How does a small antibody domain grip a surface where hydrophobic side chains lie among charges of both signs? The target, a GIY-YIG domain-containing protein from Phytophthora, presents strands bearing isoleucines, an arginine and a lysine, with an acidic loop and a helix alongside. Covering such a site displaces water from polar groups, which then need new partners.

Target sequence: MIGHIYRVIHLESDVQYVGSTLNEPLKRWQKHKQHYHEWVNDKRGKCEIYPYFQEHGINKFKLIPIKTYDVVERKHLEAYESLWISKLACVNKVNPFQIKKTIQKAAL

The starting binder is a nanobody (VHH): DVQLQESGGGLVQAGGSLRLSCAASGSTSGIDSYGWWRQAPGKEREFVARIFTDGDTNLADSVKGRFTISIDSAENTLALQMNRLKPEDTAVYYCFAWDGRKYWGQGTQVTVSS

This is the structural model for those sequences.
């Protein structure tokens, strides 16, 4: 099955969020908008990009598809997403895929 | 992976025009946007303009109506047309490219005299 890795970026800064979907990326973007409004109304848990949507206005953000993968299951896609999160300066705080890990803090 | 080289900076009188260029080389196939940031002496670097490979553009409010960003895909060059320049536009202008990681040029000085 085909999975998509994408970024949600702020148009006027280097704020970005990394995500993944097995759905069409544009449909995923509509879901992000819906879920953000639910979070504003206390009906959904926080995503790390939501405070930035609230600060700048969600119309100042753009979803950019960046990579596709042929995956066997959702956890396979989540592993690719975790690699992208680790490579980029992004606002994600929790990796969606956690393997038993050797904790190494990279000095940046 | 991506090398950026700016050109076209210099000294210009207020009200004048200048065209900056940025040549991109290396592994450019993953780039989704290009743009310009600037840094005046004693100030933080600030956003100027961005163009996405799908053609979308975004400009800072301070330059809307005066600056135009474009890309020449045949020559793989980014341009910033700057019209009606003001002394407050004086800065080092940096080309950047973005594939999720930022790539910066070395900068080109633009000086607008009154």
């Amino acid at each position: 099955m085909i999975g998509h890795i994408y970024r949600v970026i702020h148009l006027e800064s280097d704020v970005q969020y990394v995500g993944s979907t097995l759905n069409e990326p544009l449909k995923r973007w509509q879901k992000h908008k819906q879920h953000y409004h639910e979070w504003v109304n206390d009906k959904r848990g926080k995503c790390e990009i939501y405070p930035y949507f609230q600060e700048h206005g969600i119309n100042k953000f753009k979803l950019i598809p960046i990579k596709t993968y042929d995956v066997v299951e959702r956890k396979h896609l989540e592993a690719y997403e975790s690699l992208w999160i680790s490579k980029l300066a992004c606002v994600n705080k929790v990796n969606p895929f956690q393997i038993k890990k050797t904790i190494q803090k990279a000095a940046l | 992976d991506v090398q950026l080289q700016e050109s076209g900076g210099g000294l210009v009188q207020a009200g004048g025009s200048l065209r900056l260029s940025c040549a991109a080389s290396g592994s450019t196939s993953g780039i989704d946007s290009y743009g310009w940031w600037r840094q005046a002496p004693g100030k933080e670097r600030e956003f100027v303009a961005r163009i996405f490979t799908d053609g979308d553009t975004n400009l800072a409010d301070s330059v809307k109506g005066r600056f135009t960003i474009s890309i020449d895909s045949a020559e793989n060059t980014l341009a910033l047309q700057m019209n009606r320049l003001k002394p407050e536009d004086t800065a080092v202008y940096y080309c950047f490219a973005w594939d999720g990681r930022k790539y910066w040029g070395q900068g080109t000085q633009v000086t607008v005299s009154s």

All structures here are computed, and computation rather than measurement also decides whether a substitution strengthens binding, weakens it or leaves it alone. Residues are numbered sequentially along each chain, without an antibody scheme.

In the starting model, binder D32 in CDR1 pairs with target R7. In CDR2, binder F52 covers a largely hydrophobic patch, D54 and D56 pair with target K62, and binder R50 and N58 meet the target's acidic loop, as do framework residues W37 and F47. CDR3 reaches target R7, D14 and Q16. Each variant is built on, and compared with, the best binder so far, called the parent sequence.

Good or bad for binding: N58->H? This CDR2 asparagine rests against target L11 and hydrogen-bonds to target E12.

Prediction: Good. Histidine keeps both interactions and also packs against target E12. Its ring probably offers more contact surface while remaining polar enough for an acidic neighbour. H58 joins the parent sequence.

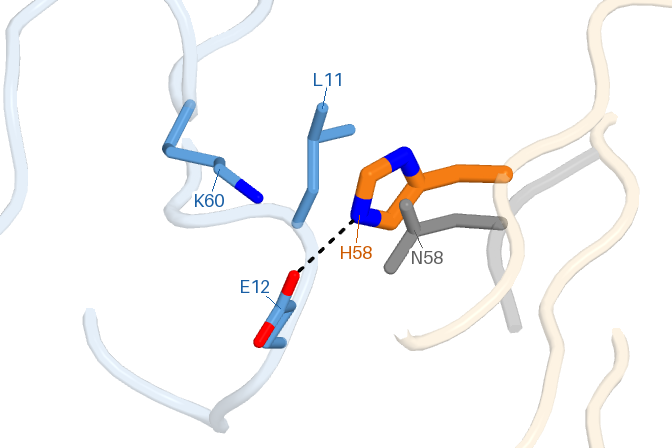
N58->H beside target L11, E12 and K60, with the old side chain in gray, the new one in orange and target residues in blue. Throughout, dashed lines are the polar contacts of just the one model drawn; the text goes by what most predictions agree on, which may be fewer bonds.

If we introduce R101->N, replacing a CDR3 arginine that only grazes target L88, should we expect the binder to improve?

Prediction: No, expect no meaningful change. Asparagine merely brushes target K87 and L88, so neither side chain seems to contribute much. The parent sequence keeps R101.

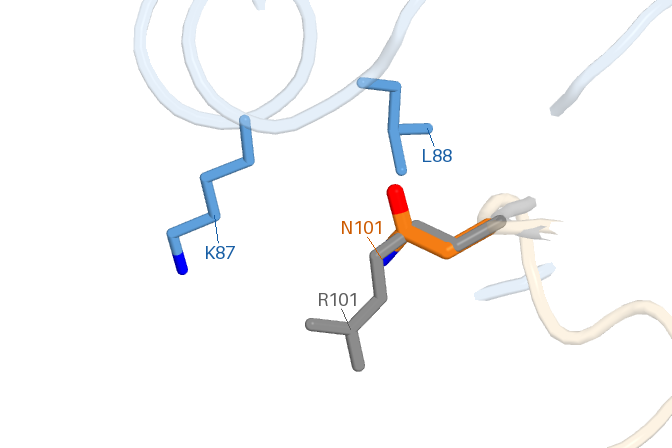
R101->N near target K87 and L88.

Rate D54->R, at a CDR2 aspartate that forms a salt bridge with target K62: helps, hurts, or neutral?

Prediction: Hurts. Arginine finds no lasting partner on the target. Reversing the charge removes the salt bridge and probably makes the lysine a repulsive neighbour. D54 stays.

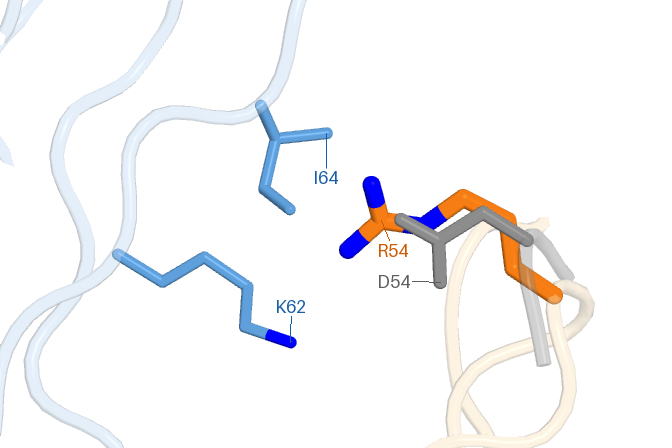
D54->R with target K62 and I64.

Good or bad for binding: D32->S/F52->L/D54->P/K102->H? Binder D32 pairs with target R7 and touches I64, while binder F52 covers target I9, L11, K62 and I64. Binder D54 and K102 form salt bridges with target K62 and D14, respectively.

Prediction: Bad, by a wide margin. The variant cannot be placed reliably on the target, so its contacts are unknown. Removing several charged partners at once is a plausible cause, though no single substitution can be blamed. None is kept.

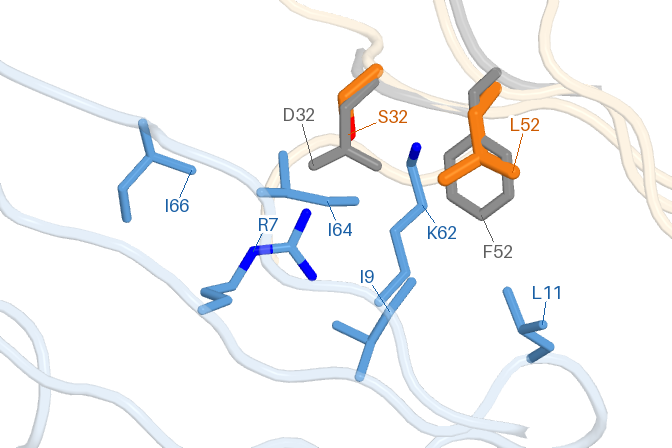
F52->L and D32->S, with the variant overlaid on the earlier design's pose, among target R7, I9, L11, K62, I64 and I66.

If we introduce W98->D, where the CDR3 tryptophan lies against target D14 and Q16, should we expect the binder to improve?

Prediction: Yes, a large improvement is expected. Aspartate forms a salt bridge with target R7, which already pairs with binder D32. Binder K102 stops packing against target D14 but keeps its salt bridge there. An arginine can engage more than one carboxylate, and that pairing seems worth much more here than aromatic bulk. D98 enters the parent sequence.

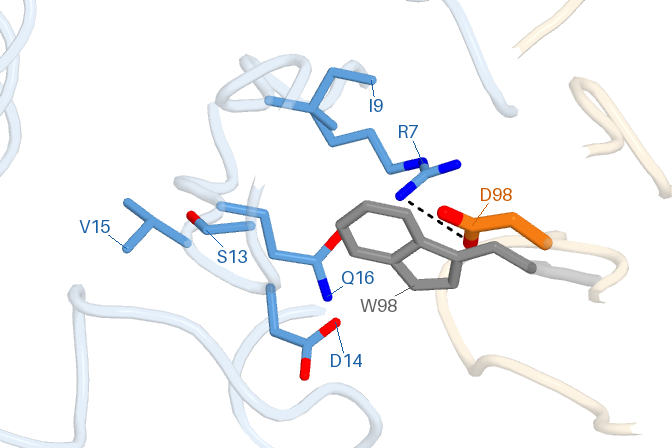
W98->D amid target R7, I9, S13, D14, V15 and Q16.

Rate G100->P, at a CDR3 glycine whose backbone hydrogen-bonds to target Q16: helps, hurts, or neutral?

Prediction: Hurts. Proline preserves that bond and adds packing against target R7, I66 and L88. However, binder K102 loses its salt bridge with target D14 and sits near the like charge of target R7. The ring may reshape the loop at an electrostatic cost that outweighs the added contact. G100 stays.

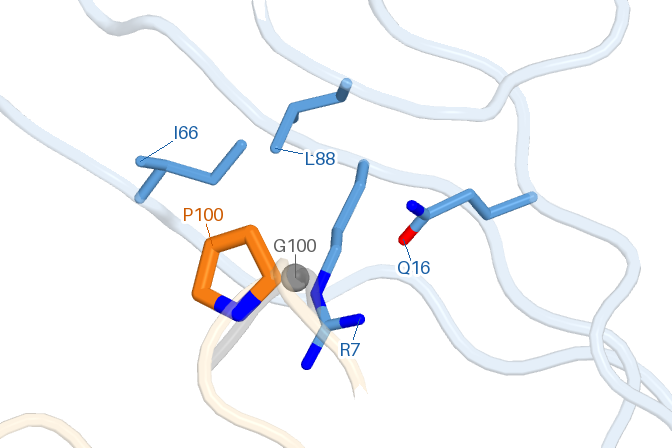
G100->P with target R7, Q16, I66 and L88.

Good or bad for binding: D98->L, at the aspartate now paired with target R7?

Prediction: Very bad. Leucine touches target I9 but cannot form the salt bridge, and binder H58 loses its hold on target E12. Binder R50 and K102 gain hydrogen bonds to the backbone of target S13 and D14, respectively, but these apparently cannot replace a charged partner for the arginine. The parent sequence retains D98.

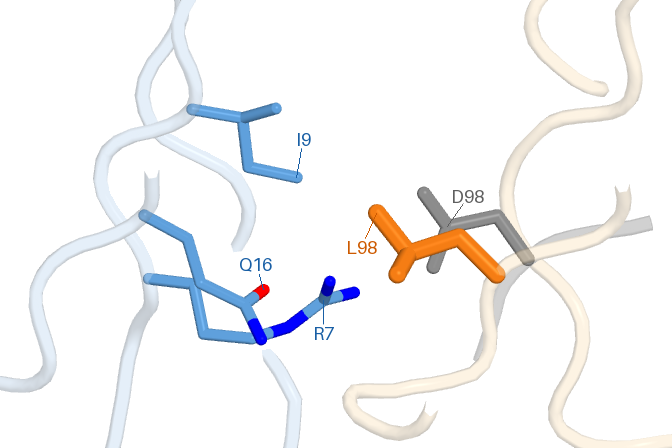
D98->L beside target R7, I9 and Q16.

If we introduce L59->G, at a CDR2 leucine in only marginal contact with target E12, should we expect the binder to improve?

Prediction: No, expect about the same binding. Glycine has the same faint contact, suggesting that this side chain does little at the interface. The substitution is not carried forward.

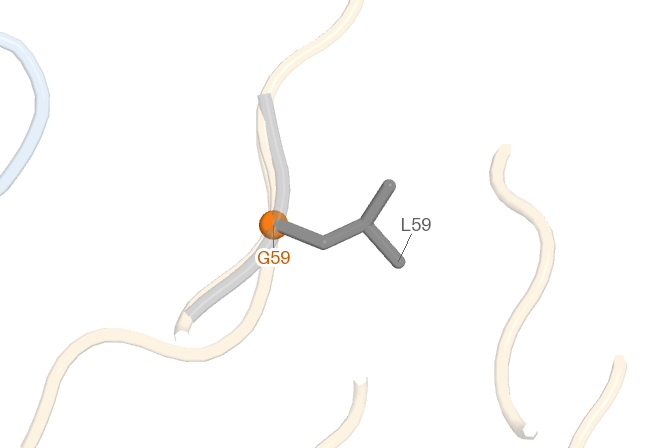
L59->G, with no target residue close enough to be drawn.

Rate D54->N/L59->F/D98->N/D99->E: helps, hurts, or neutral? Binder D54 and D98 pair with target K62 and R7, while binder L59 and D99 only skim target E12 and R7, respectively.

Prediction: Hurts badly. N54 hardly reaches target K62, and N98 offers target R7 a hydrogen bond in place of a salt bridge. F59 and E99 remain peripheral. Because asparagine is close to aspartate in shape, lost charge is the likeliest explanation, although the effects cannot be separated. The parent sequence is unchanged.

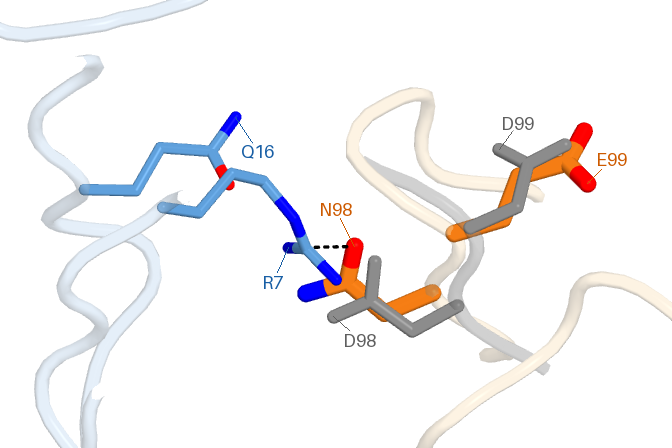
D98->N and D99->E near target R7 and Q16.

Good or bad for binding: G100->Y, at the glycine whose backbone bonds to target Q16?

Prediction: Bad. Tyrosine lies against target R7, W84 and L88, but the backbone bond disappears. Binder K102 trades its salt bridge with target D14 for simple packing and again approaches target R7. As with proline, a side chain here seems to disturb the loop's charge pairing. Glycine is retained.

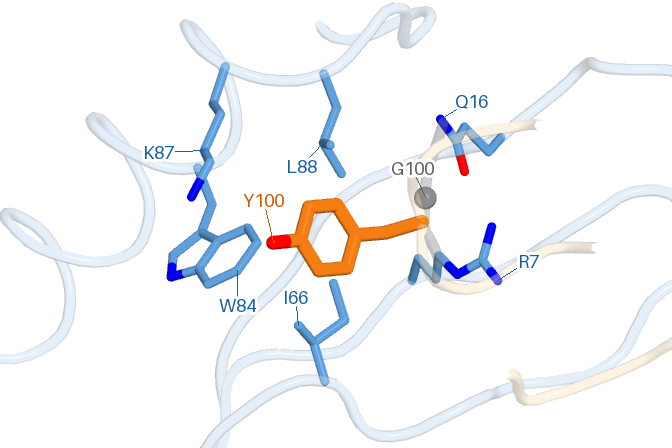
G100->Y among target R7, Q16, I66, W84, K87 and L88.

If we introduce D54->N/D98->Y/G100->K/R101->V, should we expect the binder to improve? The two aspartates pair with target K62 and R7, the glycine bonds to target Q16, and the arginine grazes target L88.

Prediction: No, expect a steep decline. N54 scarcely meets target K62, Y98 hydrogen-bonds to target Q16, K100 leans on target L88, and V101 has no stable contact. Binder D32 also slips off target I64. The two missing salt bridges probably account for much of the damage. All four substitutions are dropped.

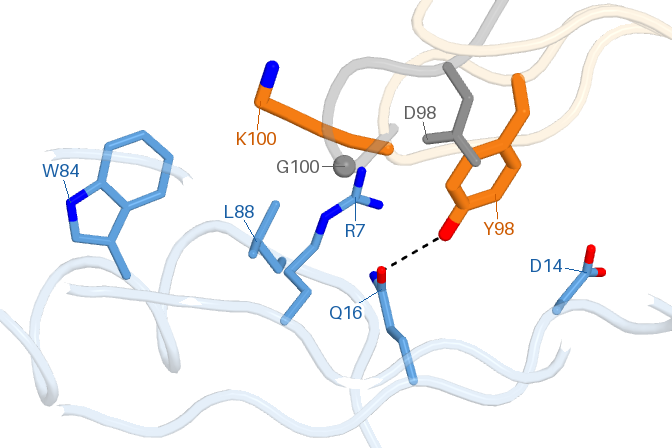
G100->K and D98->Y with target R7, D14, Q16, W84 and L88.

Rate T28->I/F52->H/D99->W/R101->E: helps, hurts, or neutral? Binder T28 in CDR1 has no regular partner, and F52 covers target I9, L11, K62 and I64. Binder D99 and R101 lightly touch target R7 and L88, respectively.

Prediction: Helps. W99 packs against K87 and L88 on the target's helix, and binder E101 hydrogen-bonds to the backbone of target A89. H52 keeps only the contact with target K62, while binder R50 gains one with target I9. I28 remains unengaged. The wider reach of CDR3 may explain the gain, but no substitution can be credited alone. All four join the parent sequence.

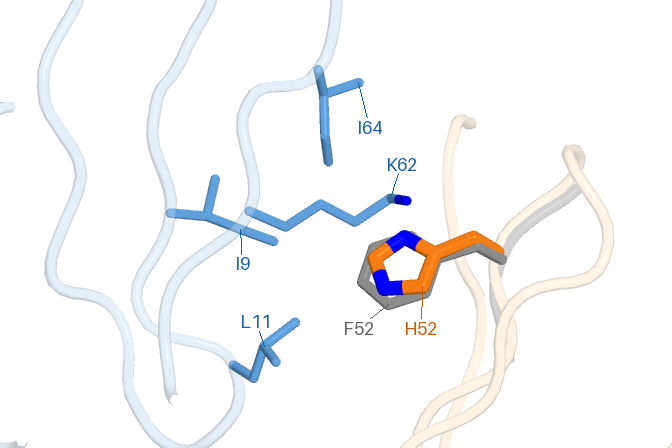
F52->H beside target I9, L11, K62 and I64.

Good or bad for binding: H52->F/D98->E/W99->D/G100->L? In the parent sequence, the histidine touches target K62, the aspartate pairs with target R7, the tryptophan lies on target K87 and L88, and the glycine bonds to target Q16.

Prediction: Very bad. F52 regains its broad patch, E98 still pairs with target R7, and the backbone of D99 bonds to that arginine. L100 meets target I66, W84 and L88. Yet the tryptophan packing and the bonds to target Q16 and A89 vanish, and binder D32 and R50 leave target I64 and I9. A rearranged CDR3 may be seating the binder less well. The parent sequence stands.

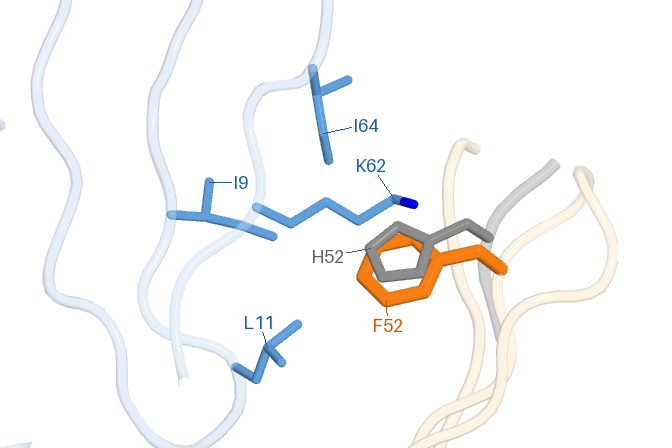
H52->F beside target I9, L11, K62 and I64.

If we introduce D32->V, where aspartate pairs with target R7 and rests on target I64, should we expect the binder to improve?

Prediction: No, expect a decline. Valine keeps the contact with target I64 but offers the arginine nothing polar, which is the likely cost. Binder R50 also loses its contact with target I9. D32 stays.

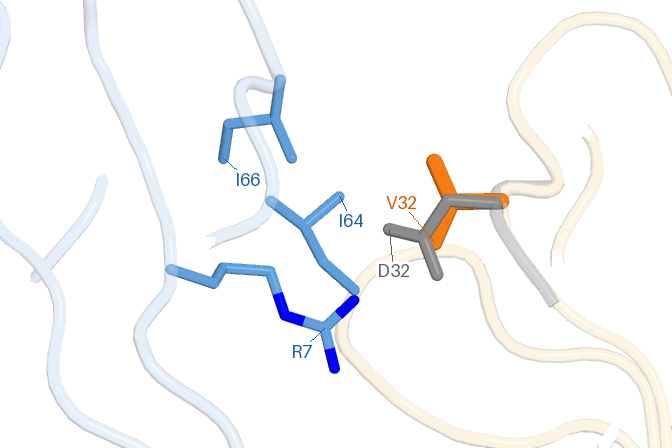
D32->V with target R7, I64 and I66.

Rate D32->T, at that same aspartate beside target R7 and I64: helps, hurts, or neutral?

Prediction: Neutral. Threonine packs against target I64 and hydrogen-bonds to target R7. It resembles valine in shape but carries a hydroxyl, suggesting that a polar partner for the arginine is enough here, even without a full charge. The parent sequence keeps D32.

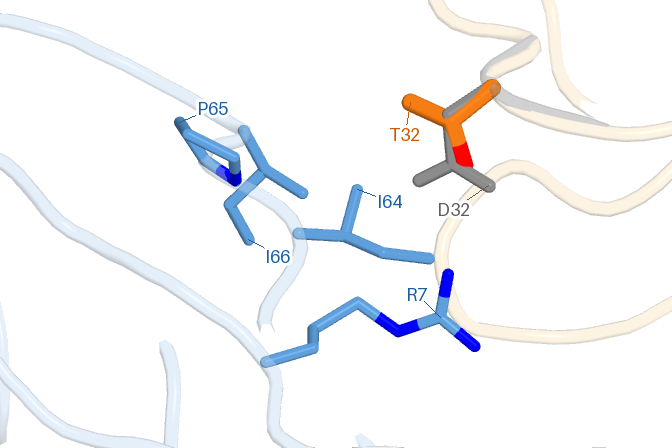
D32->T, with the old binder overlaid on the new pose, near target R7, I64, P65 and I66.

Good or bad for binding: H52->Q, at the histidine lying against target K62?

Prediction: Bad. Glutamine touches the same lysine, so the contacts do not explain the decline. A rigid ring may simply fit better than a flexible amide side chain. H52 is retained.

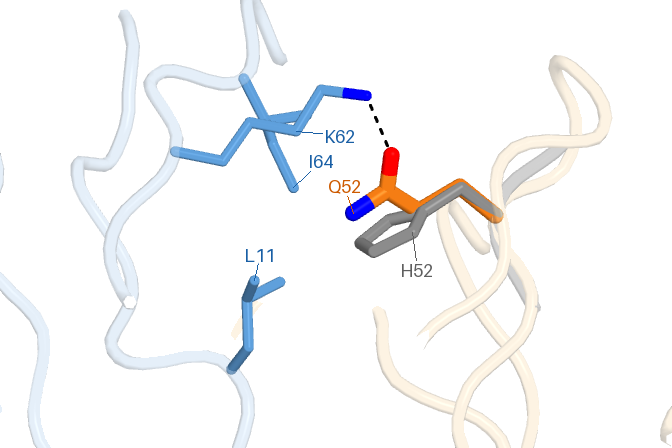
H52->Q, with the old binder overlaid on the new pose, near target L11, K62 and I64.

If we introduce H52->W/W99->I/G100->N/E101->W, should we expect the binder to improve? The histidine touches target K62, the tryptophan covers target K87 and L88, and the glycine and glutamate bond to target Q16 and A89, respectively.

Prediction: No, expect a large decline. W52 spreads over target I9, L11, K62 and I64. In CDR3, I99 takes over the bond to target Q16, N100 meets target L88 and A89, and W101 lies on target S13 and D14. Binder D54 loses its salt bridge with target K62, and binder D32 and R50 lose packing. Crowding in CDR2 and a shifted CDR3 could both contribute. Nothing is carried forward.

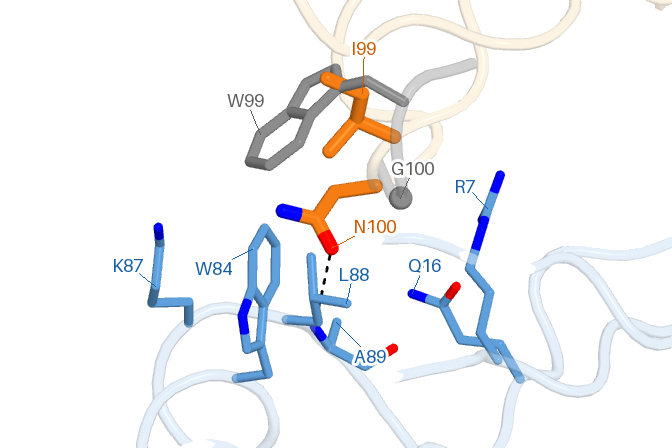
W99->I and G100->N among target R7, Q16, W84, K87, L88 and A89.

Rate D98->W, which puts the starting residue in place of the aspartate paired with target R7: helps, hurts, or neutral?

Prediction: Hurts greatly. No trustworthy bound arrangement emerges, so new contacts cannot be described. The result is consistent with target R7 needing a compact acidic partner at this position. D98 stays.

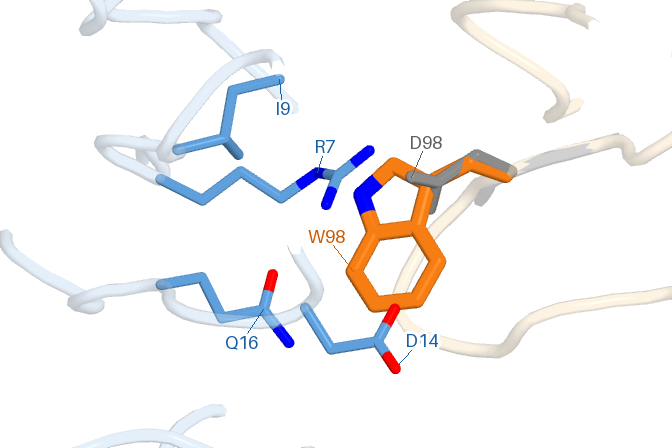
D98->W, with the variant overlaid on the earlier design's pose, beside target R7, I9, D14 and Q16.

Which design comes out best overall? It carries T28->I/F52->H/N58->H/W98->D/D99->W/R101->E. It is predicted to bind far better than the starting nanobody, and its interface is modelled with confidence.

Final sequence: DVQLQESGGGLVQAGGSLRLSCAASGSISGIDSYGWWRQAPGKEREFVARIHTDGDTHLADSVKGRFTISIDSAENTLALQMNRLKPEDTAVYYCFADWGEKYWGQGTQVTVSS

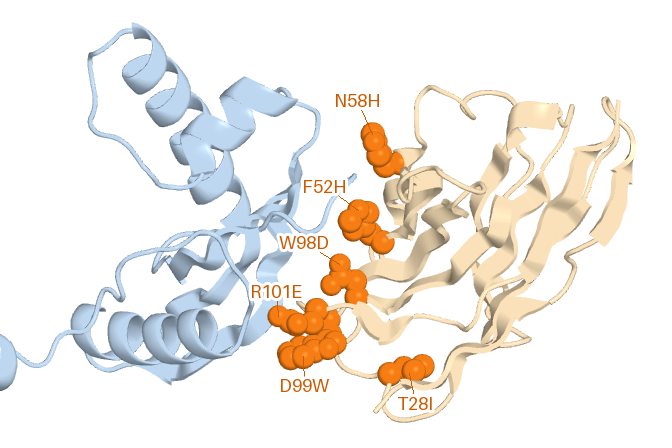
The whole final complex, with the target in pale blue, the binder in pale orange and the side chains that differ from the start as orange spheres.

What does this target want from a binder? Above all, the predictions favor acidic partners for target R7 and K62. That means aspartate at binder position 98 for the arginine and at 54 for the lysine, supported by D56, which is never varied. Binder position 32 needs a polar group for the arginine, and aspartate or threonine serves. At the target's acidic loop, the models favor binder H58 against target L11 and E12, and binder K102 paired with target D14.

Around these anchors, the predictions favor glycine at binder position 100 and histidine over glutamine at 52. Binder W99 and E101 extend the interface to target K87, L88 and A89, although their benefit appears only within a group of substitutions. Binder position 59 seems to matter little. The changes to avoid are neutralizing or reversing the anchoring acids, placing a purely hydrophobic residue at 32 or 98, and adding bulk at 100. In these models, extra packing does not make up for a broken salt bridge.